Reworking a minibinder against a haloacid dehalogenase

The target, haloacid dehalogenase from Methermicoccus shengliensis: MLERLEVMDEARERGLKLTREVVRLSSRAIRAAHTSHLDEAERMLARARKILDDIESTLSPHPMVYYAGFVHHAQQEYAEGCIFISLIKGERIPTPEELGVMDAAYLSGVADAVGELRRHILGLLAAGRIEHARTMLSVCEEIHHWLVQVDYPDAITMGLRRKTDVVAQLIDRTWSDVGAFMAARRIEEATKR

The starting binder, a 63-residue miniprotein: SEDELVEAFIEVLSYIIRTAGSSSEEYRRAREEMLRILQRALKRNPSLAERVLEEAAKRFASQ

In silico complex, binder last:
């Protein structure tokens, strides 16, 4: 008994260190994507995927540790990064199976990726790329429509309903941003002549 | 119309004010671009400056 608990505690300690690195890499990848360093972002996420594989093999004998919550958080951040990069590249959103993450971590990652996409949209607006920004905002609306259809208890989705409501609020604020930039364009066009 | 242009100026000013408290880098860049657009427009059409200031004083003094 004590020997098994010691092995479990050692696996937990290693799992905590590895998940912190996944979160760090995923966060840095998202920042790199915001500055158009997509190759660097993808390399960081590839490293994060390998660490997630190590976590899964380290913790597979210890399901109580694997499902304690910190792996879910790391998977959520990883999924957010992968989904965000796919969205800004104009590619298909990967599936939970393709990412190798739990369904609830995936769903939360999808919702959180909209927050990052909003930041991207603001950058497009500031660069004068209003049509591209509107296209990306319509993608956010499609994601929200899909998230609303995920109608299961929070015990299964681990709090998705609240995140879906936040997504709706972010979309509304982003339309206000687009409206302001369209007003600024009208001013600029009217005064150039 | 000039009235529509004044309304567009007020809409952009309102956005700058609403977002002024945000430390977000994206909002800071957005506000800077908005200010550049307004400044250029007023230099090109200075007759609007007095109207915009007057309308802004009316709308933002109540906030």
């Amino acid at each position: 008994m004590l020997e098994r608990l010691e092995v479990m505690d050692e696996a937990r300690e290693r799992g905590l260190k590895l998940t912190r690195e996944v979160v760090r890499l995923s966060s840095r990848a998202i920042r790199a994507a915001h500055t158009s360093h997509l190759d660097e972002a993808e390399r960081m996420l590839a490293r994060a995927r390998k660490i997630l594989d190590d976590i899964e093999s380290t913790l597979s004998p210890h399901p109580m540790v694997y499902y304690a919550g910190f792996v879910h958080h790391a998977q959520q951040e990883y999924a957010e990064g992968c989904i965000f990069i796919s969205l800004i590249k104009g590619e298909r959103i990967p599936t939970p199976e393709e990412l190798g993450v739990m369904d609830a971590a995936y769903l939360s990652g999808v919702a959180d990726a909209v927050g990052e996409l909003r930041r991207h949209i603001l950058g497009l607006l500031a660069a004068g790329r209003i049509e591209h920004a509107r296209t990306m905002l319509s993608v956010c609306e499609e994601i929200h429509h899909w998230l609303v259809q995920v109608d299961y208890p929070d015990a299964i989705t681990m709090g998705l309903r609240r995140k879906t409501d936040v997504v709706a609020q972010l979309i509304d604020r982003t339309w206000s941003d687009v409206g302001a930039f369209m007003a600024a364009r009208r001013i600029e066009e009217a005064t150039k002549r | 119309s000039e009235d529509e242009l004044v309304e567009a100026f007020i809409e952009v000013l309102s956005y700058i004010i609403r977002t002024a408290g945000s430390s977000s880098e994206e909002y800071r860049r957005a506000r800077e671009e908005m200010l550049r657009i307004l400044q250029r427009a007023l230099k090109r059409n200075p007759s609007l400056a007095e109207r915009v200031l007057e309308e802004a004083a009316k709308r933002f003094a109540s906030q």

Two binder helices lie against a mostly helical site on the target. One stretch of the site runs from Arg118 to Ala126. The other, from Ser176 to Lys192, has a nonpolar face (Ala180, Phe181, Ala183, Ala184, Ile187) bordered by charged side chains. Below, residues numbered above 100 are the target's, and the rest are the binder's.

All structures, and all verdicts on binding, come from computation rather than measurement. Each mutant is made from the best design so far, called the template, and compared with it.

1. Problem: In the binder's second helix, Ala30 rests on target Phe181, while Glu33 only grazes Ala126 and Phe181. Are Ala30Leu and Glu33Arg together favourable or unfavourable for binding? Solution: Favourable, the prediction says, and this mutant becomes the template. Leu30 reaches Leu125 and Ala126 as well as Phe181. Arg33 lies against Phe181 and hydrogen-bonds to the backbone of Ala126. Nearby, Arg29 now meets Ala126 and Tyr27 bonds to Asp177, although Arg40 loses its salt bridge to Glu188. Fuller coverage of a nonpolar patch probably helps, but the credit belongs to the pair.

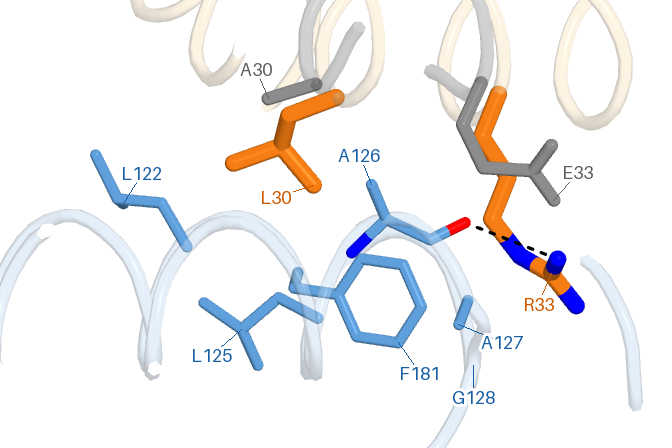
Ala30Leu and Glu33Arg beside target Leu125, Ala126 and Phe181, with old side chains in gray, new ones in orange and target residues in blue. Here and below, any dashes link polar atoms that lie close in one sampled model; only those that persist from model to model count as bonds in the text.

2. Problem: Binder Arg29 leans on target Ala126. Does the Arg29Tyr mutant bind less well than the template? Solution: Yes, it is predicted to bind less well, and is set aside. Tyr29 touches the same alanine and gains no other partner, so the contacts leave the decline unexplained.

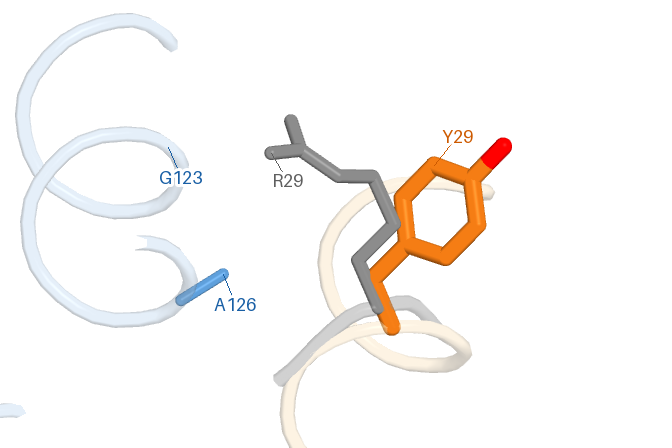
Arg29Tyr near target Gly123 and Ala126.

3. Problem: Glu11, in the binder's first helix, touches target Ala183 and forms a salt bridge with Arg186. Is the interaction likely to be reinforced by Glu11Gln? Solution: No, it is likely left as is, so Glu11 stays. Glutamine keeps the Ala183 contact but has no charge for the salt bridge. That bridge seems to be worth little, as is common when water can reach both partners.

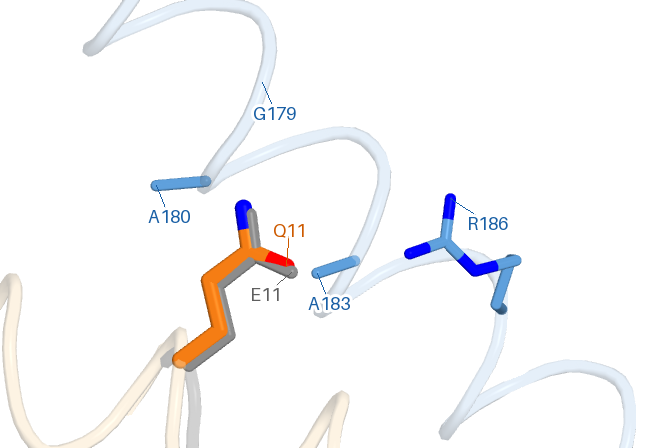
Glu11Gln with target Ala183 and Arg186.

4. Problem: Binder Glu26 pairs with target Arg119 and touches Leu122, while Ile37 sits on Ala184 and Glu188. Do Glu26Met and Ile37Met favour or disfavour binding? Solution: Neither; the pair looks neutral in the model and is not kept. Met26 holds on to Leu122 but loses Arg119. Met37 adds Phe181 and Arg185, and the bridge from Arg40 to Glu188 returns. Gains and losses may cancel, or each may be small.

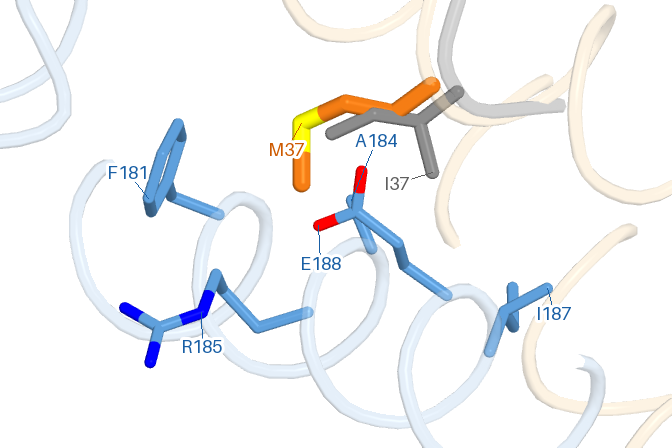
Ile37Met among target Phe181, Ala184, Arg185 and Glu188.

5. Problem: At the end of the binder's second helix, Ala41 touches target Thr191, and Arg44 hydrogen-bonds to that residue's backbone. Does a mutant with Ala41His and Arg44Glu bind less well than the template? Solution: Yes, far less well by the calculation, and both are dropped. His41 contacts Ile187 and Glu188 and bonds to Thr191, but Glu44 has no lasting partner and Ile37 slips off Ala184. Histidine may crowd the helices apart, and glutamate cannot donate arginine's hydrogen bond. Either could be responsible.

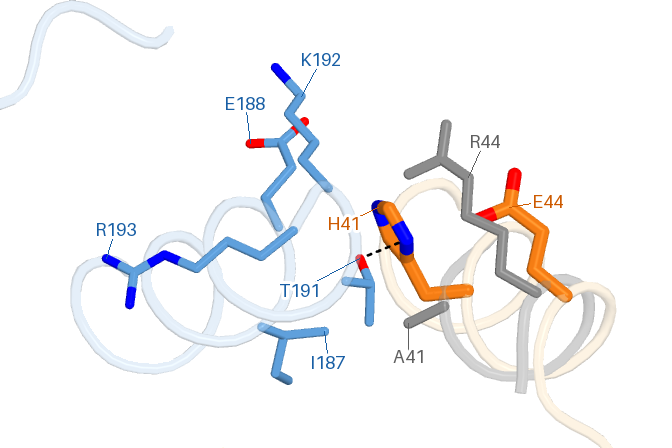
Ala41His and Arg44Glu near target Ile187, Glu188 and Thr191.

6. Problem: Binder Tyr27 hydrogen-bonds to target Arg118 and Asp177 and touches Leu122; Met34 covers Ala180 and Phe181. Are Tyr27Phe and Met34Trp likely to strengthen the interaction? Solution: No, they are likely to undermine it, and the template stands. Trp34 adds Ala184, but Phe27 makes no stable contact, and the salt bridges of Glu11 and Glu26 vanish. The tyrosine hydroxyl plausibly anchors this position, though the bulk of tryptophan could also be at fault.

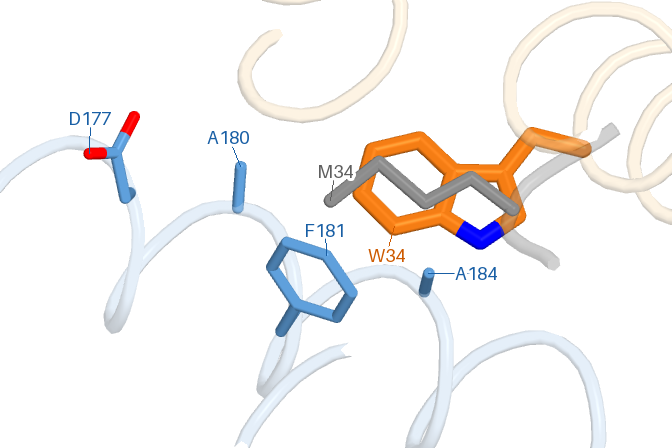
Met34Trp against target Ala180, Phe181 and Ala184.

7. Problem: Binder Val12 sits over target Ala183 and Ala184. Is Val12Ile favourable or unfavourable for binding? Solution: Unfavourable, as modelled, so valine remains. Ile12 trades Ala183 for Ile187. Binder residues 15, 30 and 34 pick up contacts, while Glu11 loses its salt bridge and Arg33 its backbone bond. The target's alanines let the helices come close here, and even one extra carbon may disturb the fit.

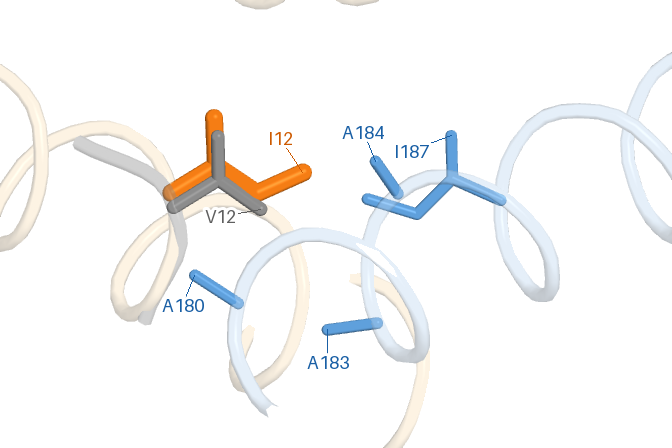
Val12Ile facing target Ala183, Ala184 and Ile187.

8. Problem: Binder Tyr15 lies on target Asp177 and Ala180 and hydrogen-bonds to the aspartate. Does the Tyr15Phe mutant bind less well than the template? Solution: No, it is predicted to bind better, and it becomes the new template. The ring still covers both residues, and binder Arg18 now forms a salt bridge with Asp177. Removing the hydroxyl may free the aspartate for a charged partner while preserving the packing.

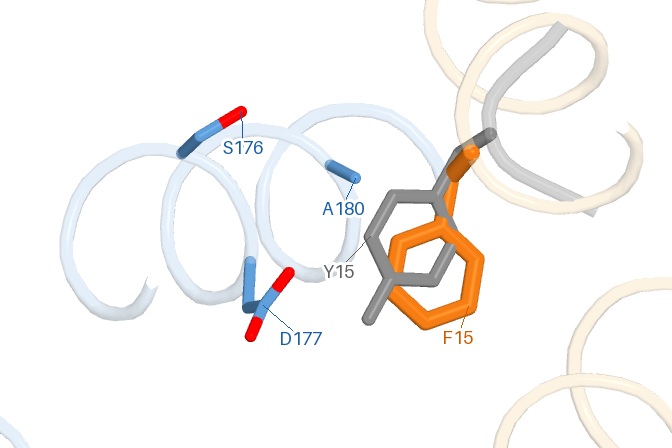
Tyr15Phe beside target Ser176, Asp177 and Ala180.

9. Problem: Binder Ala8 touches target Ala183 and Ile187. Is Ala8Leu likely to reinforce the interaction? Solution: No, computed binding stays about level, and alanine is retained. Leu8 also reaches Arg186, but Glu11 loses its bridge to that arginine and Leu5 leaves Ala190. The larger side chain appears to exchange contacts without improving the fit.

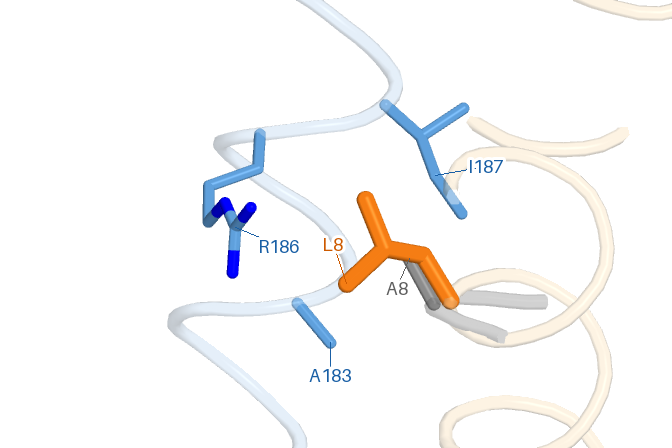
Ala8Leu with target Ala183, Arg186 and Ile187.

10. Problem: Binder Val12 still rests on target Ala183 and Ala184. Does Val12Ala help or harm binding? Solution: Neither; it is predicted to be neutral and is not adopted. Ala12 merely brushes Ala180 and Ile187. Phe15, Leu30 and Met34 gain contacts, while Arg18, Arg29 and Arg33 each lose one. Taken with Val12Ile, this suggests that the position tolerates shrinking better than growing.

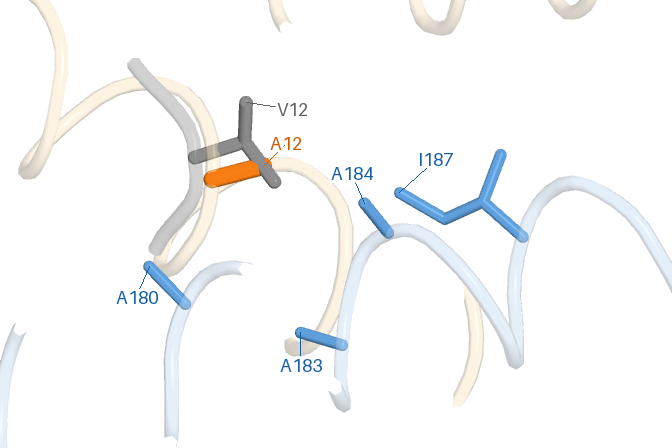
Val12Ala opposite target Ala180, Ala183, Ala184 and Ile187.

11. Problem: Binder Phe9 contacts target Ile187, and Arg29 contacts Ala126. Do Phe9Met and Arg29Ser make a weaker binder than the template? Solution: Yes, weaker according to the model, so neither is kept. Met9 still meets Ile187, but Ser29 hardly reaches Ala126. Arg18 loses its hydrogen bond to Ser176, and Arg33 its bond to Ala126. Since Arg29Tyr also fares worse, position 29 is a suspect, but this pair cannot settle it.

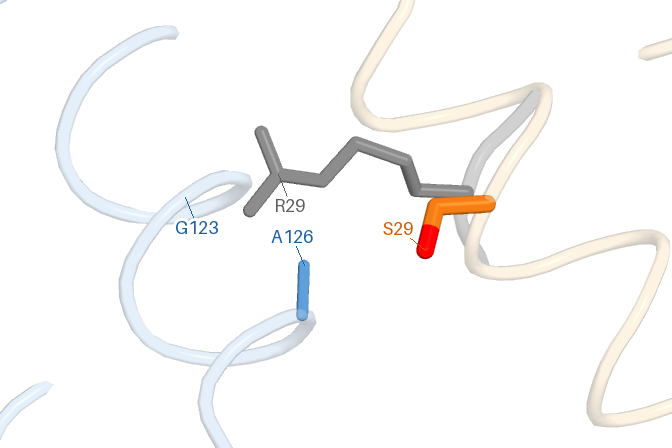
Arg29Ser near target Gly123 and Ala126.

12. Problem: Target Ile187 is the only partner of binder Phe9. Is the interaction likely to be strengthened by Phe9Ala? Solution: No, it is likely unchanged, and the template keeps Phe9. Ala9 is almost out of reach of Ile187, while Met34 gains Ala184. The ring seems to add little at the interface, perhaps because Leu5, Ala8 and Ile37 also cover that isoleucine.

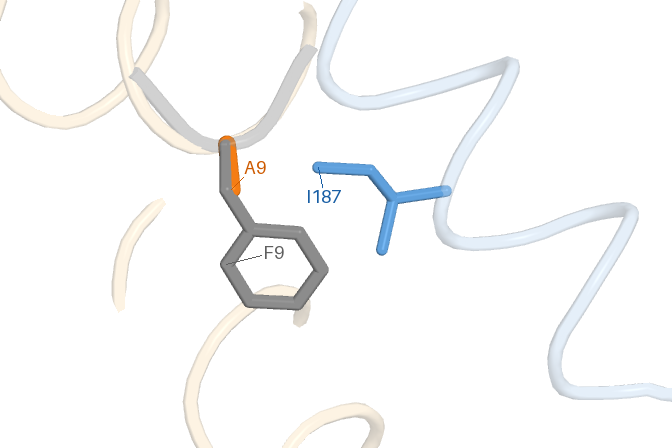
Phe9Ala beside target Ile187.

13. Problem: Binder Ala8 lies against target Ala183 and Ile187, while Asn45, in a loop, has no regular partner on the target. Are Ala8Leu and Asn45Val favourable together, or unfavourable? Solution: Neither, in the prediction, and both are left behind. Leu8 again reaches Arg186 as the Glu11 bridge disappears. Val45 touches Thr191, and Arg44 touches Arg193. Ala8Leu alone is also neutral, so these new contacts at the rim appear to offer little.

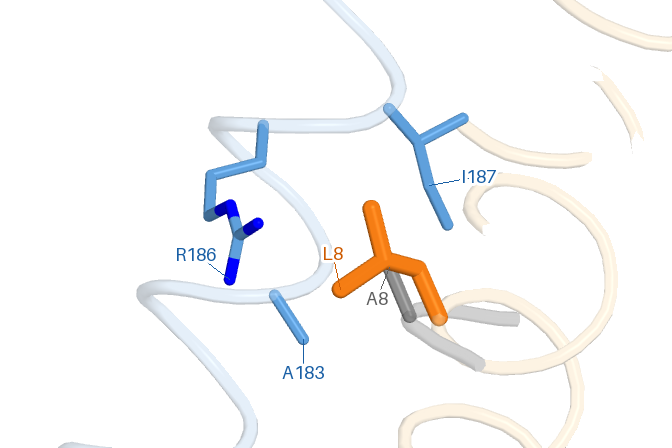
Ala8Leu next to target Ala183, Arg186 and Ile187.

14. Problem: Binder Glu26 forms a salt bridge with target Arg119, Tyr27 bonds to Arg118 and Asp177, and both touch Leu122. Does the mutant with Glu26Lys and Tyr27Leu bind less well than the template? Solution: Yes, predicted binding is much weaker, and the mutant is discarded. Lys26 bonds to the backbone of Arg119 and touches Leu122 and Gly123, but brings positive charge toward two arginines. Leu27 keeps only Leu122. Charge reversal and the lost tyrosine bonds are both plausible causes.

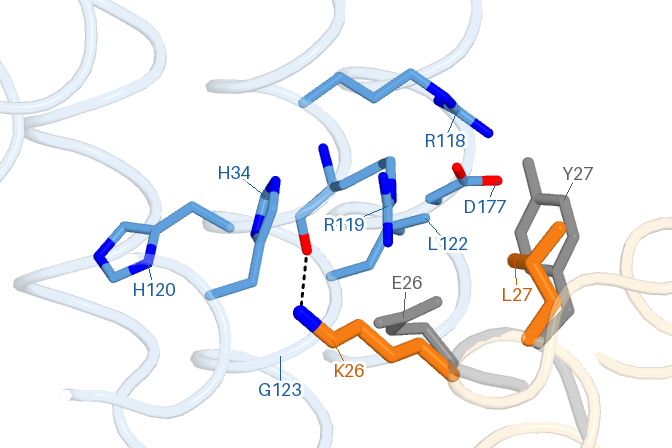
Glu26Lys and Tyr27Leu among target Arg118, Arg119, Leu122 and Asp177.

15. Problem: Gln39, in the binder's second helix, makes no persistent contact with the target. Is Gln39Gly likely to reinforce the interaction? Solution: No, it likely makes no difference, and glutamine stays. Gly39 has no target partner either, which fits the neutral result. Glycine generally destabilises helices, so there is little to recommend it here.

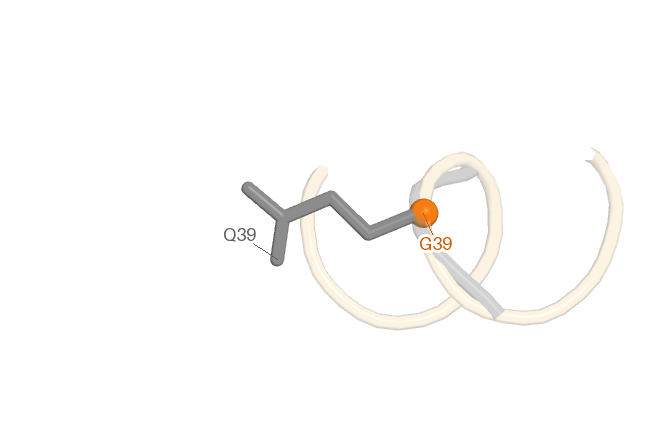
Gln39Gly, with no target residue close enough to be drawn.

16. Problem: Binder Phe15 covers target Asp177 and Ala180; Arg33 touches Phe181 and bonds to the backbone of Ala126. Do Phe15Leu and Arg33Leu favour or disfavour binding? Solution: The calculation disfavours them, and the template is unchanged. Leu15 keeps both partners. Leu33 keeps Phe181 but cannot make the hydrogen bond, and Ile37 loses Ile187. The missing ring may matter as much as that bond, which Val12Ala loses at no apparent cost.

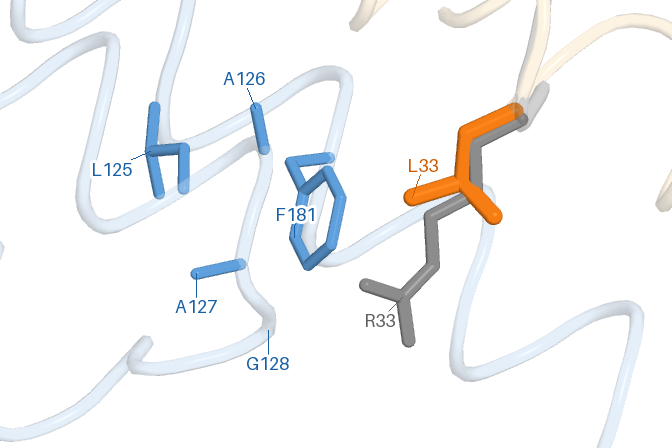
Arg33Leu beside target Ala126 and Phe181.

17. Problem: Binder Phe15 rests on target Asp177 and Ala180, and Leu30 nestles against Leu125, Ala126 and Phe181. Does a mutant with Phe15Val and Leu30Phe bind less well than the template? Solution: Yes, it is expected to bind far less well, and is not carried forward. Val15 reaches only Ala180. Phe30 keeps Phe181 but exchanges Leu125 and Ala126 for Asp177. Valine may be too short, and phenylalanine may fit the leucine's niche poorly; their effects cannot be separated.

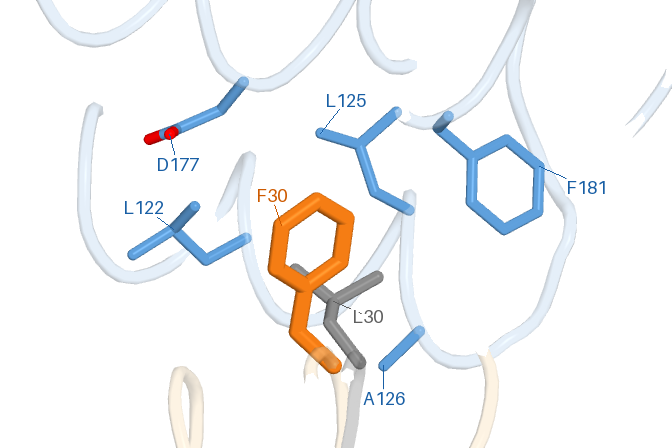
Leu30Phe among target Leu125, Ala126, Asp177 and Phe181.

The best design overall is mutant 8, carrying Tyr15Phe, Ala30Leu and Glu33Arg. It is predicted to bind far better than the starting design, and its interface is modelled with confidence.

Its sequence: SEDELVEAFIEVLSFIIRTAGSSSEEYRRLRERMLRILQRALKRNPSLAERVLEEAAKRFASQ

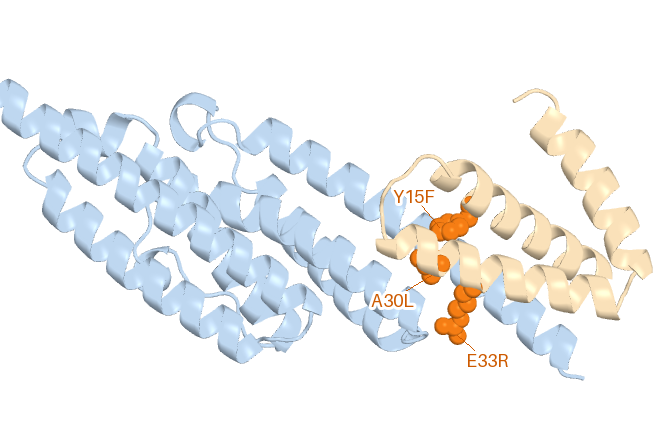
The whole final complex, with the target in pale blue, the binder in pale orange and the side chains that differ from the start as orange spheres.

What does this target want from a binder? The predictions favour nonpolar cover for Leu125, Ala126, Ala180 and Phe181, supplied by leucine at binder position 30, methionine at 34 and phenylalanine at 15, where it beats tyrosine. Arginine at 33 adds packing and a backbone hydrogen bond, though its benefit is seen only together with Leu30. On the polar side, they favour Arg18 pairing with target Asp177 and Tyr27 bonding to Arg118 and Asp177. They also support keeping Arg29, Arg44 and a side chain no larger than valine at 12. Binder positions 8, 9, 11 and 39 look more forgiving.

The single replacements to avoid, on these predictions, are isoleucine at 12 and tyrosine at 29. Paired replacements also caution against removing Tyr27, shrinking Phe15, putting lysine at 26 or glutamate at 44, and placing bulky rings at 30, 34 or 41, although none of these is tested alone.